Designing an antibody Fv against LeuO

The target is the HTH-type transcriptional regulator LeuO from Pseudomonadota, possibly a single domain of it: MKSLQTLDLNLLKAFSVLMDERNVSKAAERLAITQPAMSGVLTRLRDSFDDPLFVQVQRGVVPTNQALELAPQVKKC

The starting Fv, with VH and VL each numbered sequentially, is: VH: QITLKESGPTLVKPTQTLTLTCTVSGFSVSKRGVHWIRQPPGKALEWLGVILSRDSKFYNAAFMSRLTITKDNSKNQVVLTMNNMDPVDTATYYCARDKKGHRGFDYWGQGTLVTVSS VL: DIQMTQSPSSLSASVGDRVTITCKASQDIVYRLAWYQQKPGKAPKLLIYDASKRATGVPDRFSGSGYGTDFTFTISSLQPEDIATYFCQQYYAITQTFGQGTKLEIK

Co-folded model of the target and the binder:
Amino acid sequence: MKSLQTLDLNLLKAFSVLMDERNVSKAAERLAITQPAMSGVLTRLRDSFDDPLFVQVQRGVVPTNQALELAPQVKKC
Amino acid sequence: QITLKESGPTLVKPTQTLTLTCTVSGFSVSKRGVHWIRQPPGKALEWLGVILSRDSKFYNAAFMSRLTITKDNSKNQVVLTMNNMDPVDTATYYCARDKKGHRGFDYWGQGTLVTVSS
Amino acid sequence: DIQMTQSPSSLSASVGDRVTITCKASQDIVYRLAWYQQKPGKAPKLLIYDASKRATGVPDRFSGSGYGTDFTFTISSLQPEDIATYFCQQYYAITQTFGQGTKLEIK
Repeated sequence: MKSLQTLDLNLLKAFSVLMDERNVSKAAERLAITQPAMSGVLTRLRDSFDDPLFVQVQRGVVPTNQALELAPQVKKC
Repeated sequence: QITLKESGPTLVKPTQTLTLTCTVSGFSVSKRGVHWIRQPPGKALEWLGVILSRDSKFYNAAFMSRLTITKDNSKNQVVLTMNNMDPVDTATYYCARDKKGHRGFDYWGQGTLVTVSS
Repeated sequence: DIQMTQSPSSLSASVGDRVTITCKASQDIVYRLAWYQQKPGKAPKLLIYDASKRATGVPDRFSGSGYGTDFTFTISSLQPEDIATYFCQQYYAITQTFGQGTKLEIK
């Protein structure tokens, strides 16, 4: 029960931290999780929204248009 | 019944612009991304770019200056435009559907061979 | 760009043999890797995604493993219809890259 709620909160937190940091390593560090765990969270986000949301480039990640559209909604939650 | 099909010219002269159309059926280009990939004869595949469901576009930096990908949701088509063609651009060109969760390409077109020669 | 290096470039094996192909990434790609089968004159077919997950309809004899930079693709018992070129693809970075391929022939 609690782990399911914590997992949902972790997904929304991870999305918000990725929007702020634009870098997977820095986002993982800020969330105090490993890079493999962060990759798993990103996989769940992608499945939930059926969109890459963030794509890896040489200088971190770039949000997709869908991630930009979602950001205000996630902020209100 | 998911299908993708590439159409366009099979012969292009150096310096000309290539335009290829990917026509898809069984899914909407408004809901799934479509990639363009090419394969020079006997060589590895090269990813060219993608247009995502919400119109985000990403291009391979090696081709970015001469590559444009657009789509028409009402026709369920994705269009590749590549300027200043050269004989080294001779390849089979594929369009492919982005797998759910951005995990490779689950459906591919049959490909179209484009030859660039004088 | 992330380079994908496959080994071997070609191999020949008998029906029933266990076949192993490796792919090495030039940087950490976590598990963001797929394996494809391509027969002459045909488009590639997705076999494995996320390093180890079998795509729909892919026989159990095909498997994958690996994490980080070193990845392995295995055919547990080679069948005659498995003659093809096999290659890996990374989708960790936006610019996706492919291994050069391994041509598999059956003796």

All structures and binding outcomes here are computed predictions, not measurements.

The first design changes VH histidine 102 to glycine, removing a CDR-H3 ring that rests against target Pro52. Before it goes on the order sheet, does it hurt binding? Yes, predicted binding suffers badly, and the starting design remains the incumbent, the best so far. No reliable bound structure emerges. In these surroundings, glycine may leave Pro52 poorly covered or make the loop too flexible.

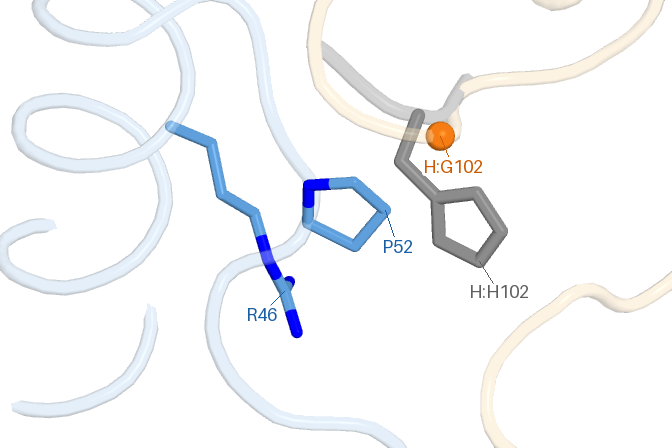
VH histidine 102 to glycine near target Arg46 and Pro52, with the old side chain gray, the new residue orange and the target blue. Here and below, any dashes link polar atoms that lie close in one sampled model; the description keeps to bonds found in a majority of the models.

VL Ala93, in CDR-L3, only grazes target Gln56. Tighter or looser binding after changing alanine 93 to methionine? Tighter, by prediction, and this becomes the incumbent. VL Met93 lies against target Gln56 and Val57, so its longer nonpolar side chain probably covers a stretch of strand that alanine hardly reaches.

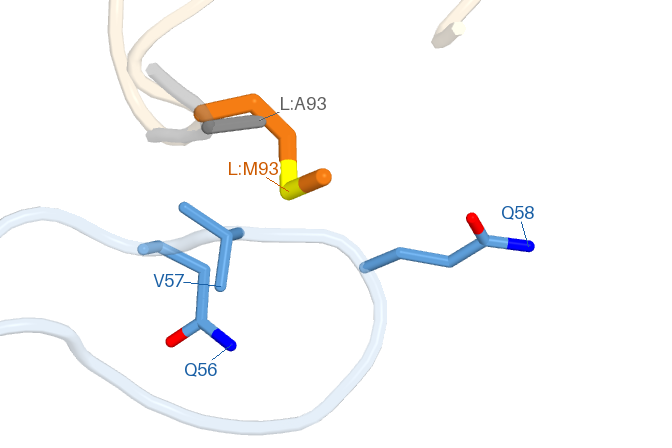
VL alanine 93 to methionine, with target Gln56, Val57 and Gln58.

VH Ser56 hydrogen-bonds to the backbone of target Asn65, VH Phe58 leans on target Val55, and VH Gly101 brushes target Arg46, Asp47 and Asp50. Should we expect serine 56 to tyrosine, phenylalanine 58 to valine and glycine 101 to tryptophan together to keep, gain or lose binding? They are predicted to lose a great deal, and are dropped. The Fv cannot be placed with confidence. Crowding by tryptophan is plausible, though any of the mutations could be responsible.

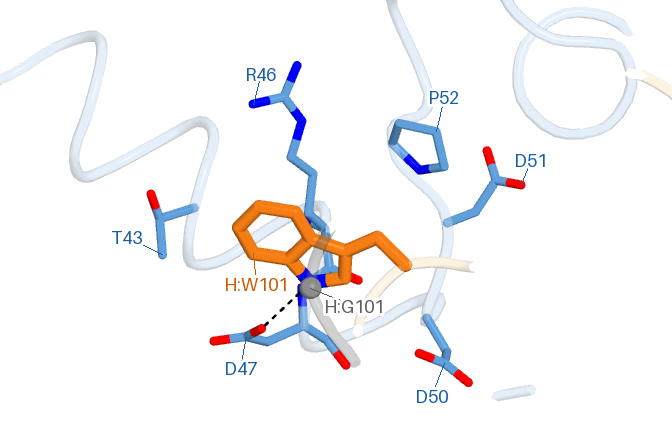
VH glycine 101 to tryptophan, with target Arg46, Asp47 and Asp50.

Next come VH serine 56 to aspartate, lysine 99 to alanine and lysine 100 to arginine. The serine bonds to target Asn65, VH Lys99 has no lasting contact, and VH Lys100 skims target Asp47 and Asp50. Does this set hurt binding? No, it is predicted to help, and all three are carried forward. VH Arg100 forms salt bridges with both target aspartates and hydrogen-bonds to the Asp47 backbone. VH Asp56 keeps serine's bond while settling against target Thr64 and Asn65, and the VH Gly101 backbone gains a bond to target Asp50. Arginine's broad charged tip probably suits the paired acids, although its contribution is not isolated.

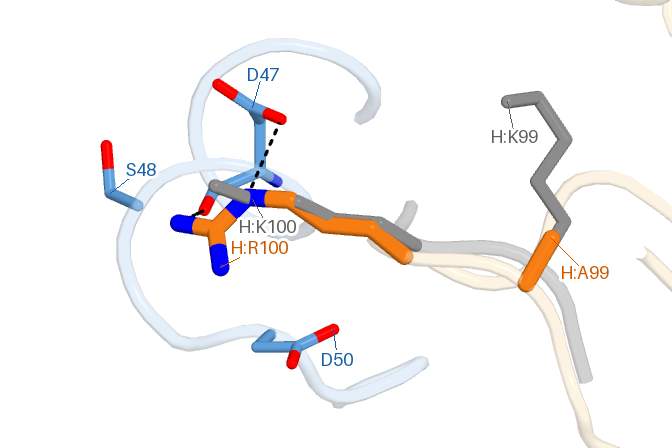
VH lysine 100 to arginine and lysine 99 to alanine, with target Asp47, Ser48 and Asp50.

VH His102 contacts target Pro52, VL Tyr31 hydrogen-bonds to target Thr43 and the Ser39 backbone, and VL Tyr92 touches and hydrogen-bonds to target Gln56. Tighter or looser after histidine 102 to tryptophan, tyrosine 31 to threonine and tyrosine 92 to threonine? Looser, as modelled, so the incumbent stays. VH Trp102 reaches target Pro52 and Val55, but the threonines keep little contact, and VH Gly101 loses its bond. These losses may outweigh the gains, which include a bond from VL Arg32 to target Ser39.

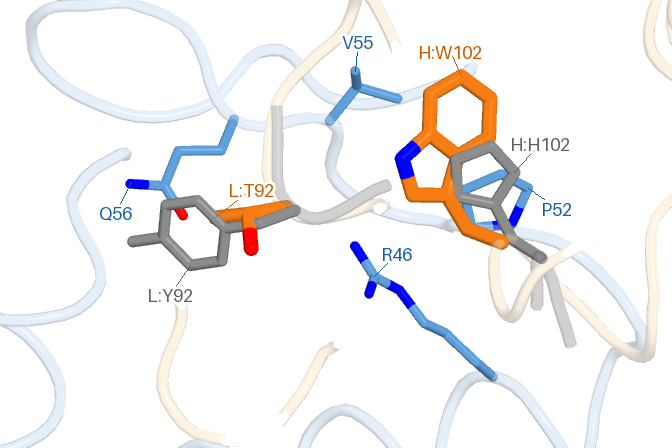
VH histidine 102 to tryptophan and VL tyrosine 92 to threonine, with target Pro52, Val55 and Gln56.

VL Thr95, in CDR-L3, makes no sustained target contact. Is threonine 95 to proline expected to keep, gain or lose binding? It is expected to lose heavily, and is set aside. No dependable complex forms, so contacts cannot explain the result. Proline may restrict the loop in a way this particular Fv accommodates poorly.

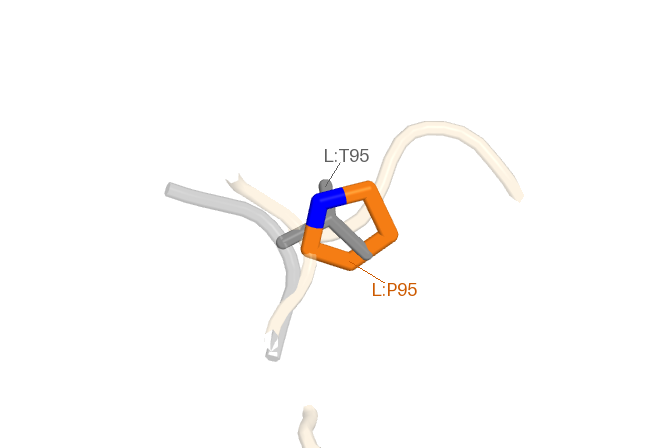
VL threonine 95 to proline, overlaid on the earlier design's pose, with no target residue close enough to draw.

Now combine VH arginine 32 to lysine, leucine 52 to tyrosine and histidine 102 to glycine with VL threonine 95 to proline. The arginine, in CDR-H1, forms a salt bridge with target Asp50, the leucine and histidine touch target Pro52, and the threonine has no steady partner. Does binding suffer? No, predicted binding improves, and all four join the incumbent. VH Lys32 keeps the salt bridge, while VH Tyr52 spreads from CDR-H2 across target Pro52, Val55 and Thr64. VH Arg54 gains a hydrogen bond to target Gln66 and VH Phe58 reaches target Val62, though VL Tyr92 loses its bond to target Gln56.

The glycine and proline, each very damaging alone, make no stable contact here. Perhaps tyrosine's wider coverage makes histidine dispensable, but the contacts do not explain why proline is now tolerated. A mutation's effect can depend on its company.

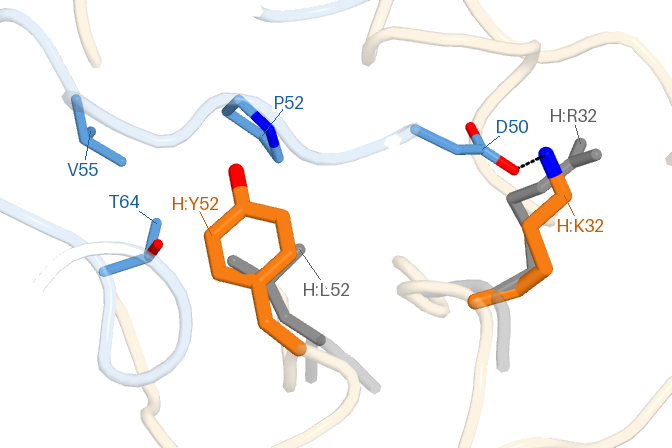
VH leucine 52 to tyrosine and arginine 32 to lysine, with target Asp50, Pro52, Val55 and Thr64.

VH Asp55, in CDR-H2, just brushes target Asn65. Tighter or looser after aspartate 55 to threonine? Looser, by prediction, so aspartate stays. Threonine makes the same faint contact, but VH Tyr52 slips off target Val55, suggesting that aspartate helps indirectly by shaping the loop.

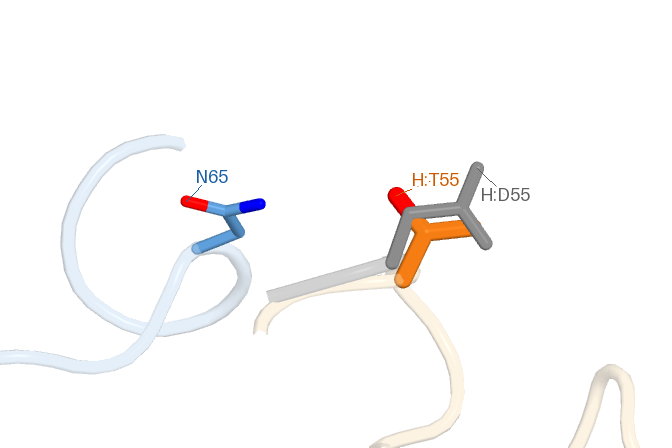
VH aspartate 55 to threonine, beside target Asn65.

VH Arg54 hydrogen-bonds to target Asn65 and Gln66 and pairs with Glu69. VH Asp56 bonds to target Asn65, VH Gly101 to target Asp50, and VL Tyr31 to target Ser39 and Thr43. Would arginine 54 to leucine, aspartate 56 to leucine, glycine 101 to histidine and tyrosine 31 to leucine keep, gain or lose binding? A large loss is predicted, and the incumbent stands. No trustworthy pose remains, possibly because leucine side chains cannot replace so many polar interactions.

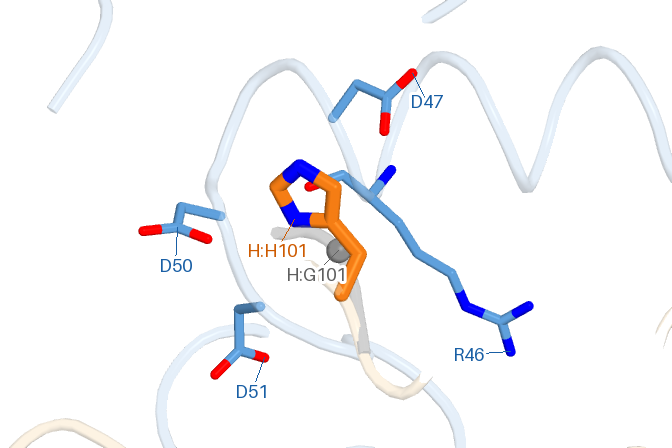
VH glycine 101 to histidine, with target Arg46, Asp47, Asp50 and Asp51.

Another design changes VH arginine 54 to glycine, VL tyrosine 31 to proline and VL isoleucine 94 to arginine. The first two residues hold the contacts just described, while the isoleucine lies on target Val55 and Val57 and bonds backbone to backbone with Gln56. Before ordering it, should we expect harm? Yes, computed binding falls sharply, and it is discarded. Glycine and proline disengage, and VH Asp56 loses its bond. VL Arg94 retains the backbone bond and target Val55, but not Val57. Losses spread across both chains probably add up.

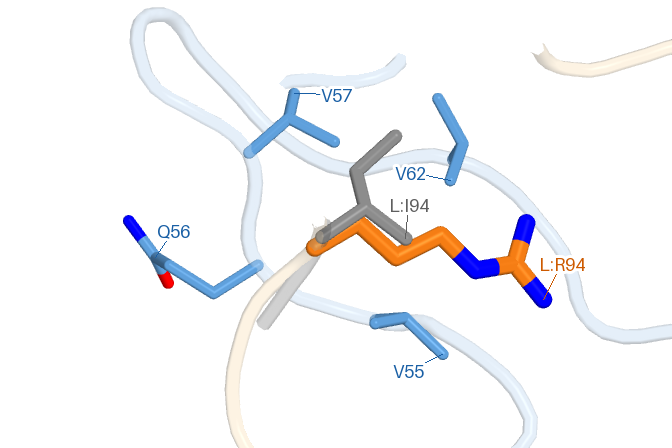
VL isoleucine 94 to arginine near target Val55, Gln56, Val57 and Val62, with the old binder overlaid on the new pose.

VH Lys32, Arg54 and Arg100 pair with the target's acids, whereas VL Arg32 sits near the like-charged target Arg46. Tighter or looser after VH lysine 32 to arginine, arginine 54 to lysine and arginine 100 to lysine, plus VL arginine 32 to asparagine? Looser in the prediction, so none is kept. The like-charge pairing disappears, but so do the salt bridges at all three VH positions. Preserving charge seems insufficient without the matching geometry. VH Arg32 reaches target Asp50 in earlier designs, so context probably matters too.

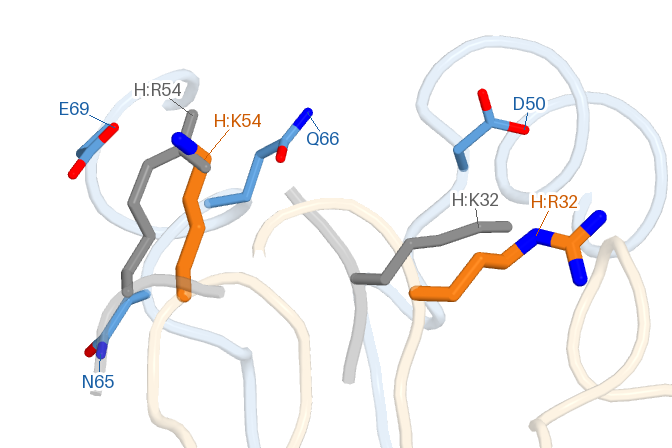
VH arginine 54 to lysine and lysine 32 to arginine, with target Asp50, Asn65, Gln66 and Glu69.

VH Ala99 has only a glancing contact with target Asp50. Should alanine 99 to arginine keep, gain or lose binding? It is predicted to keep it, leaving the incumbent in place. Arginine also merely grazes that aspartate, while VH Arg103 picks up target Thr43. Extra positive charge apparently adds little without a salt bridge.

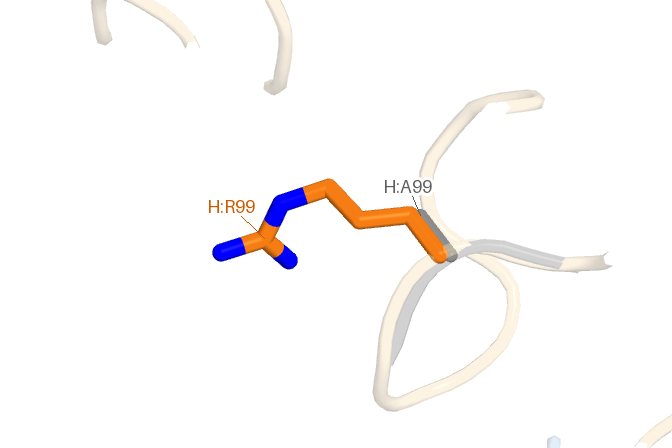
VH alanine 99 to arginine, with no target residue near enough to show.

In CDR-H2, VH Tyr52 covers target Pro52, Val55 and Thr64, VH Arg54 grips target Asn65, Gln66 and Glu69, and VH Ser53 and Asp55 make marginal contacts. Do tyrosine 52 to asparagine, serine 53 to asparagine, arginine 54 to isoleucine and aspartate 55 to isoleucine hurt? Yes, modelled binding suffers greatly, and the incumbent holds. Both isoleucines lean on target Asn65, but tyrosine's coverage and arginine's salt bridge are gone, which likely costs more than the new packing returns.

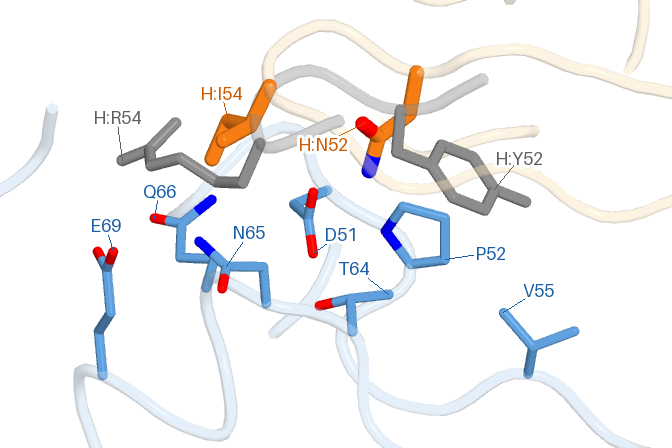
VH arginine 54 to isoleucine and tyrosine 52 to asparagine, with target Pro52, Val55, Asn65 and Glu69.

VH Arg54 holds the target helix at Glu69, VH Asp98 skims target Pro52, and VL Arg32 neighbours target Arg46. Tighter or looser after arginine 54 to asparagine, aspartate 98 to glycine and arginine 32 to serine? Much looser, as computed, and the design is dropped. VH Asn54 scarcely reaches the helix, and VH Tyr52 leaves target Val55 and Thr64. VH Asp56 gains a bond to target Asn65 but approaches the like-charged Asp51. CDR-H2 appears to shift unfavourably, though no single mutation can be blamed.

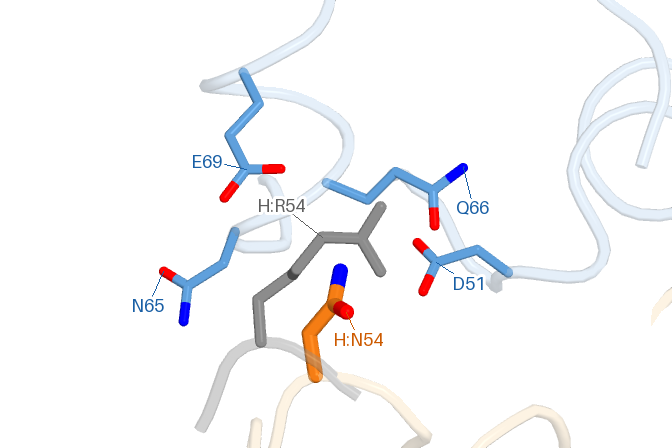
VH arginine 54 to asparagine, with target Asp51, Asn65, Gln66 and Glu69.

VH Ser53 lightly touches target Asp51 and Gln66. Is serine 53 to alanine expected to keep, gain or lose binding? It is expected to keep it, and the incumbent is retained. The faint contacts vanish, suggesting that the hydroxyl contributes little.

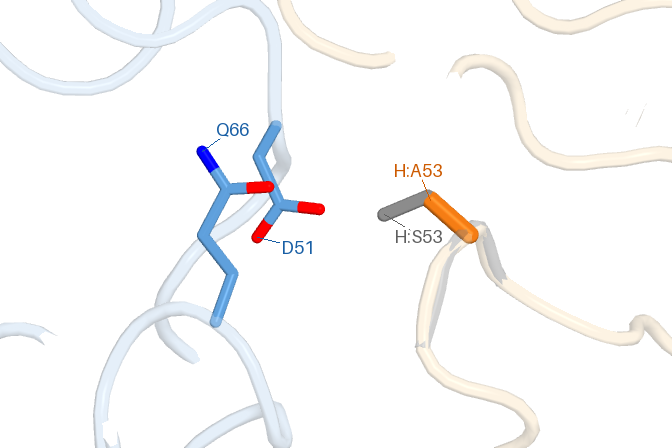
VH serine 53 to alanine, with target Asp51 and Gln66.

VL Val30 grazes target Ser39, VL Tyr31 bonds to target Ser39 and Thr43, and VL Tyr92 rests on target Gln56. Do valine 30 to isoleucine, tyrosine 31 to aspartate and tyrosine 92 to phenylalanine hurt binding? No, the prediction is essentially neutral, and the incumbent stays. Isoleucine and phenylalanine preserve the old contacts. VL Asp31 disengages, but VL Arg32 now bonds to target Thr43 and the Ser39 backbone, plausibly standing in for tyrosine.

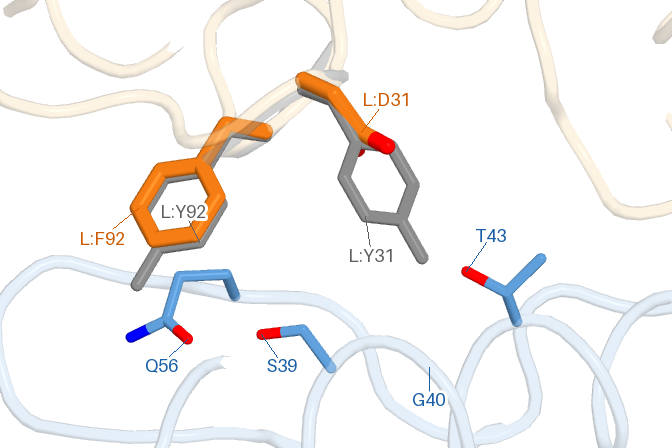
VL tyrosine 31 to aspartate and tyrosine 92 to phenylalanine, with target Ser39, Gly40, Thr43 and Gln56.

The best design overall is therefore the seventh, carrying VH Lys32, Tyr52, Asp56, Ala99, Arg100 and Gly102 with VL Met93 and Pro95. Its interface is confidently modelled, and it is predicted to bind far better than the start.

Its sequence is: VH: QITLKESGPTLVKPTQTLTLTCTVSGFSVSKKGVHWIRQPPGKALEWLGVIYSRDDKFYNAAFMSRLTITKDNSKNQVVLTMNNMDPVDTATYYCARDARGGRGFDYWGQGTLVTVSS VL: DIQMTQSPSSLSASVGDRVTITCKASQDIVYRLAWYQQKPGKAPKLLIYDASKRATGVPDRFSGSGYGTDFTFTISSLQPEDIATYFCQQYYMIPQTFGQGTKLEIK

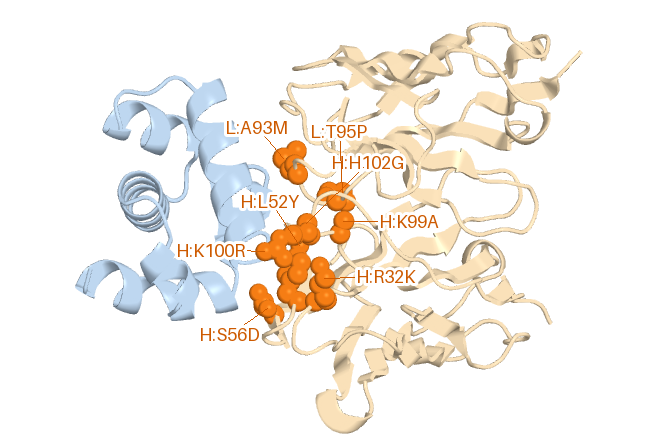
The final complex, with the target pale blue, the binder pale orange and side chains that differ from the start as orange spheres.

Against this target, the predictions favor positive side chains placed to reach its acids: VH Lys32, Arg100 and Arg103 at target Asp47 and Asp50, and VH Arg54 at target Glu69. Every design replacing VH Arg54 fares worse, though always alongside other mutations. They also favor aromatic rings at VH 52 and 58 over the target patch around Pro52 and Val55, and sizeable nonpolar side chains at VL 93 and 94 along the target strand from Val55 to Val57. Hydrogen bonds from VH Asp56, the VH Gly101 backbone and CDR-L1 round out the interface, with some freedom in which residue meets target Ser39 and Thr43.

The predictions discourage threonine at VH 55 and, on the weaker evidence of combined mutations, bulk at VH 101 or lysine at VH 54 and 100. Glycine at VH 102 and proline at VL 95 are best avoided as lone changes, since they are favored only within the design that also brings VH Tyr52 and Lys32.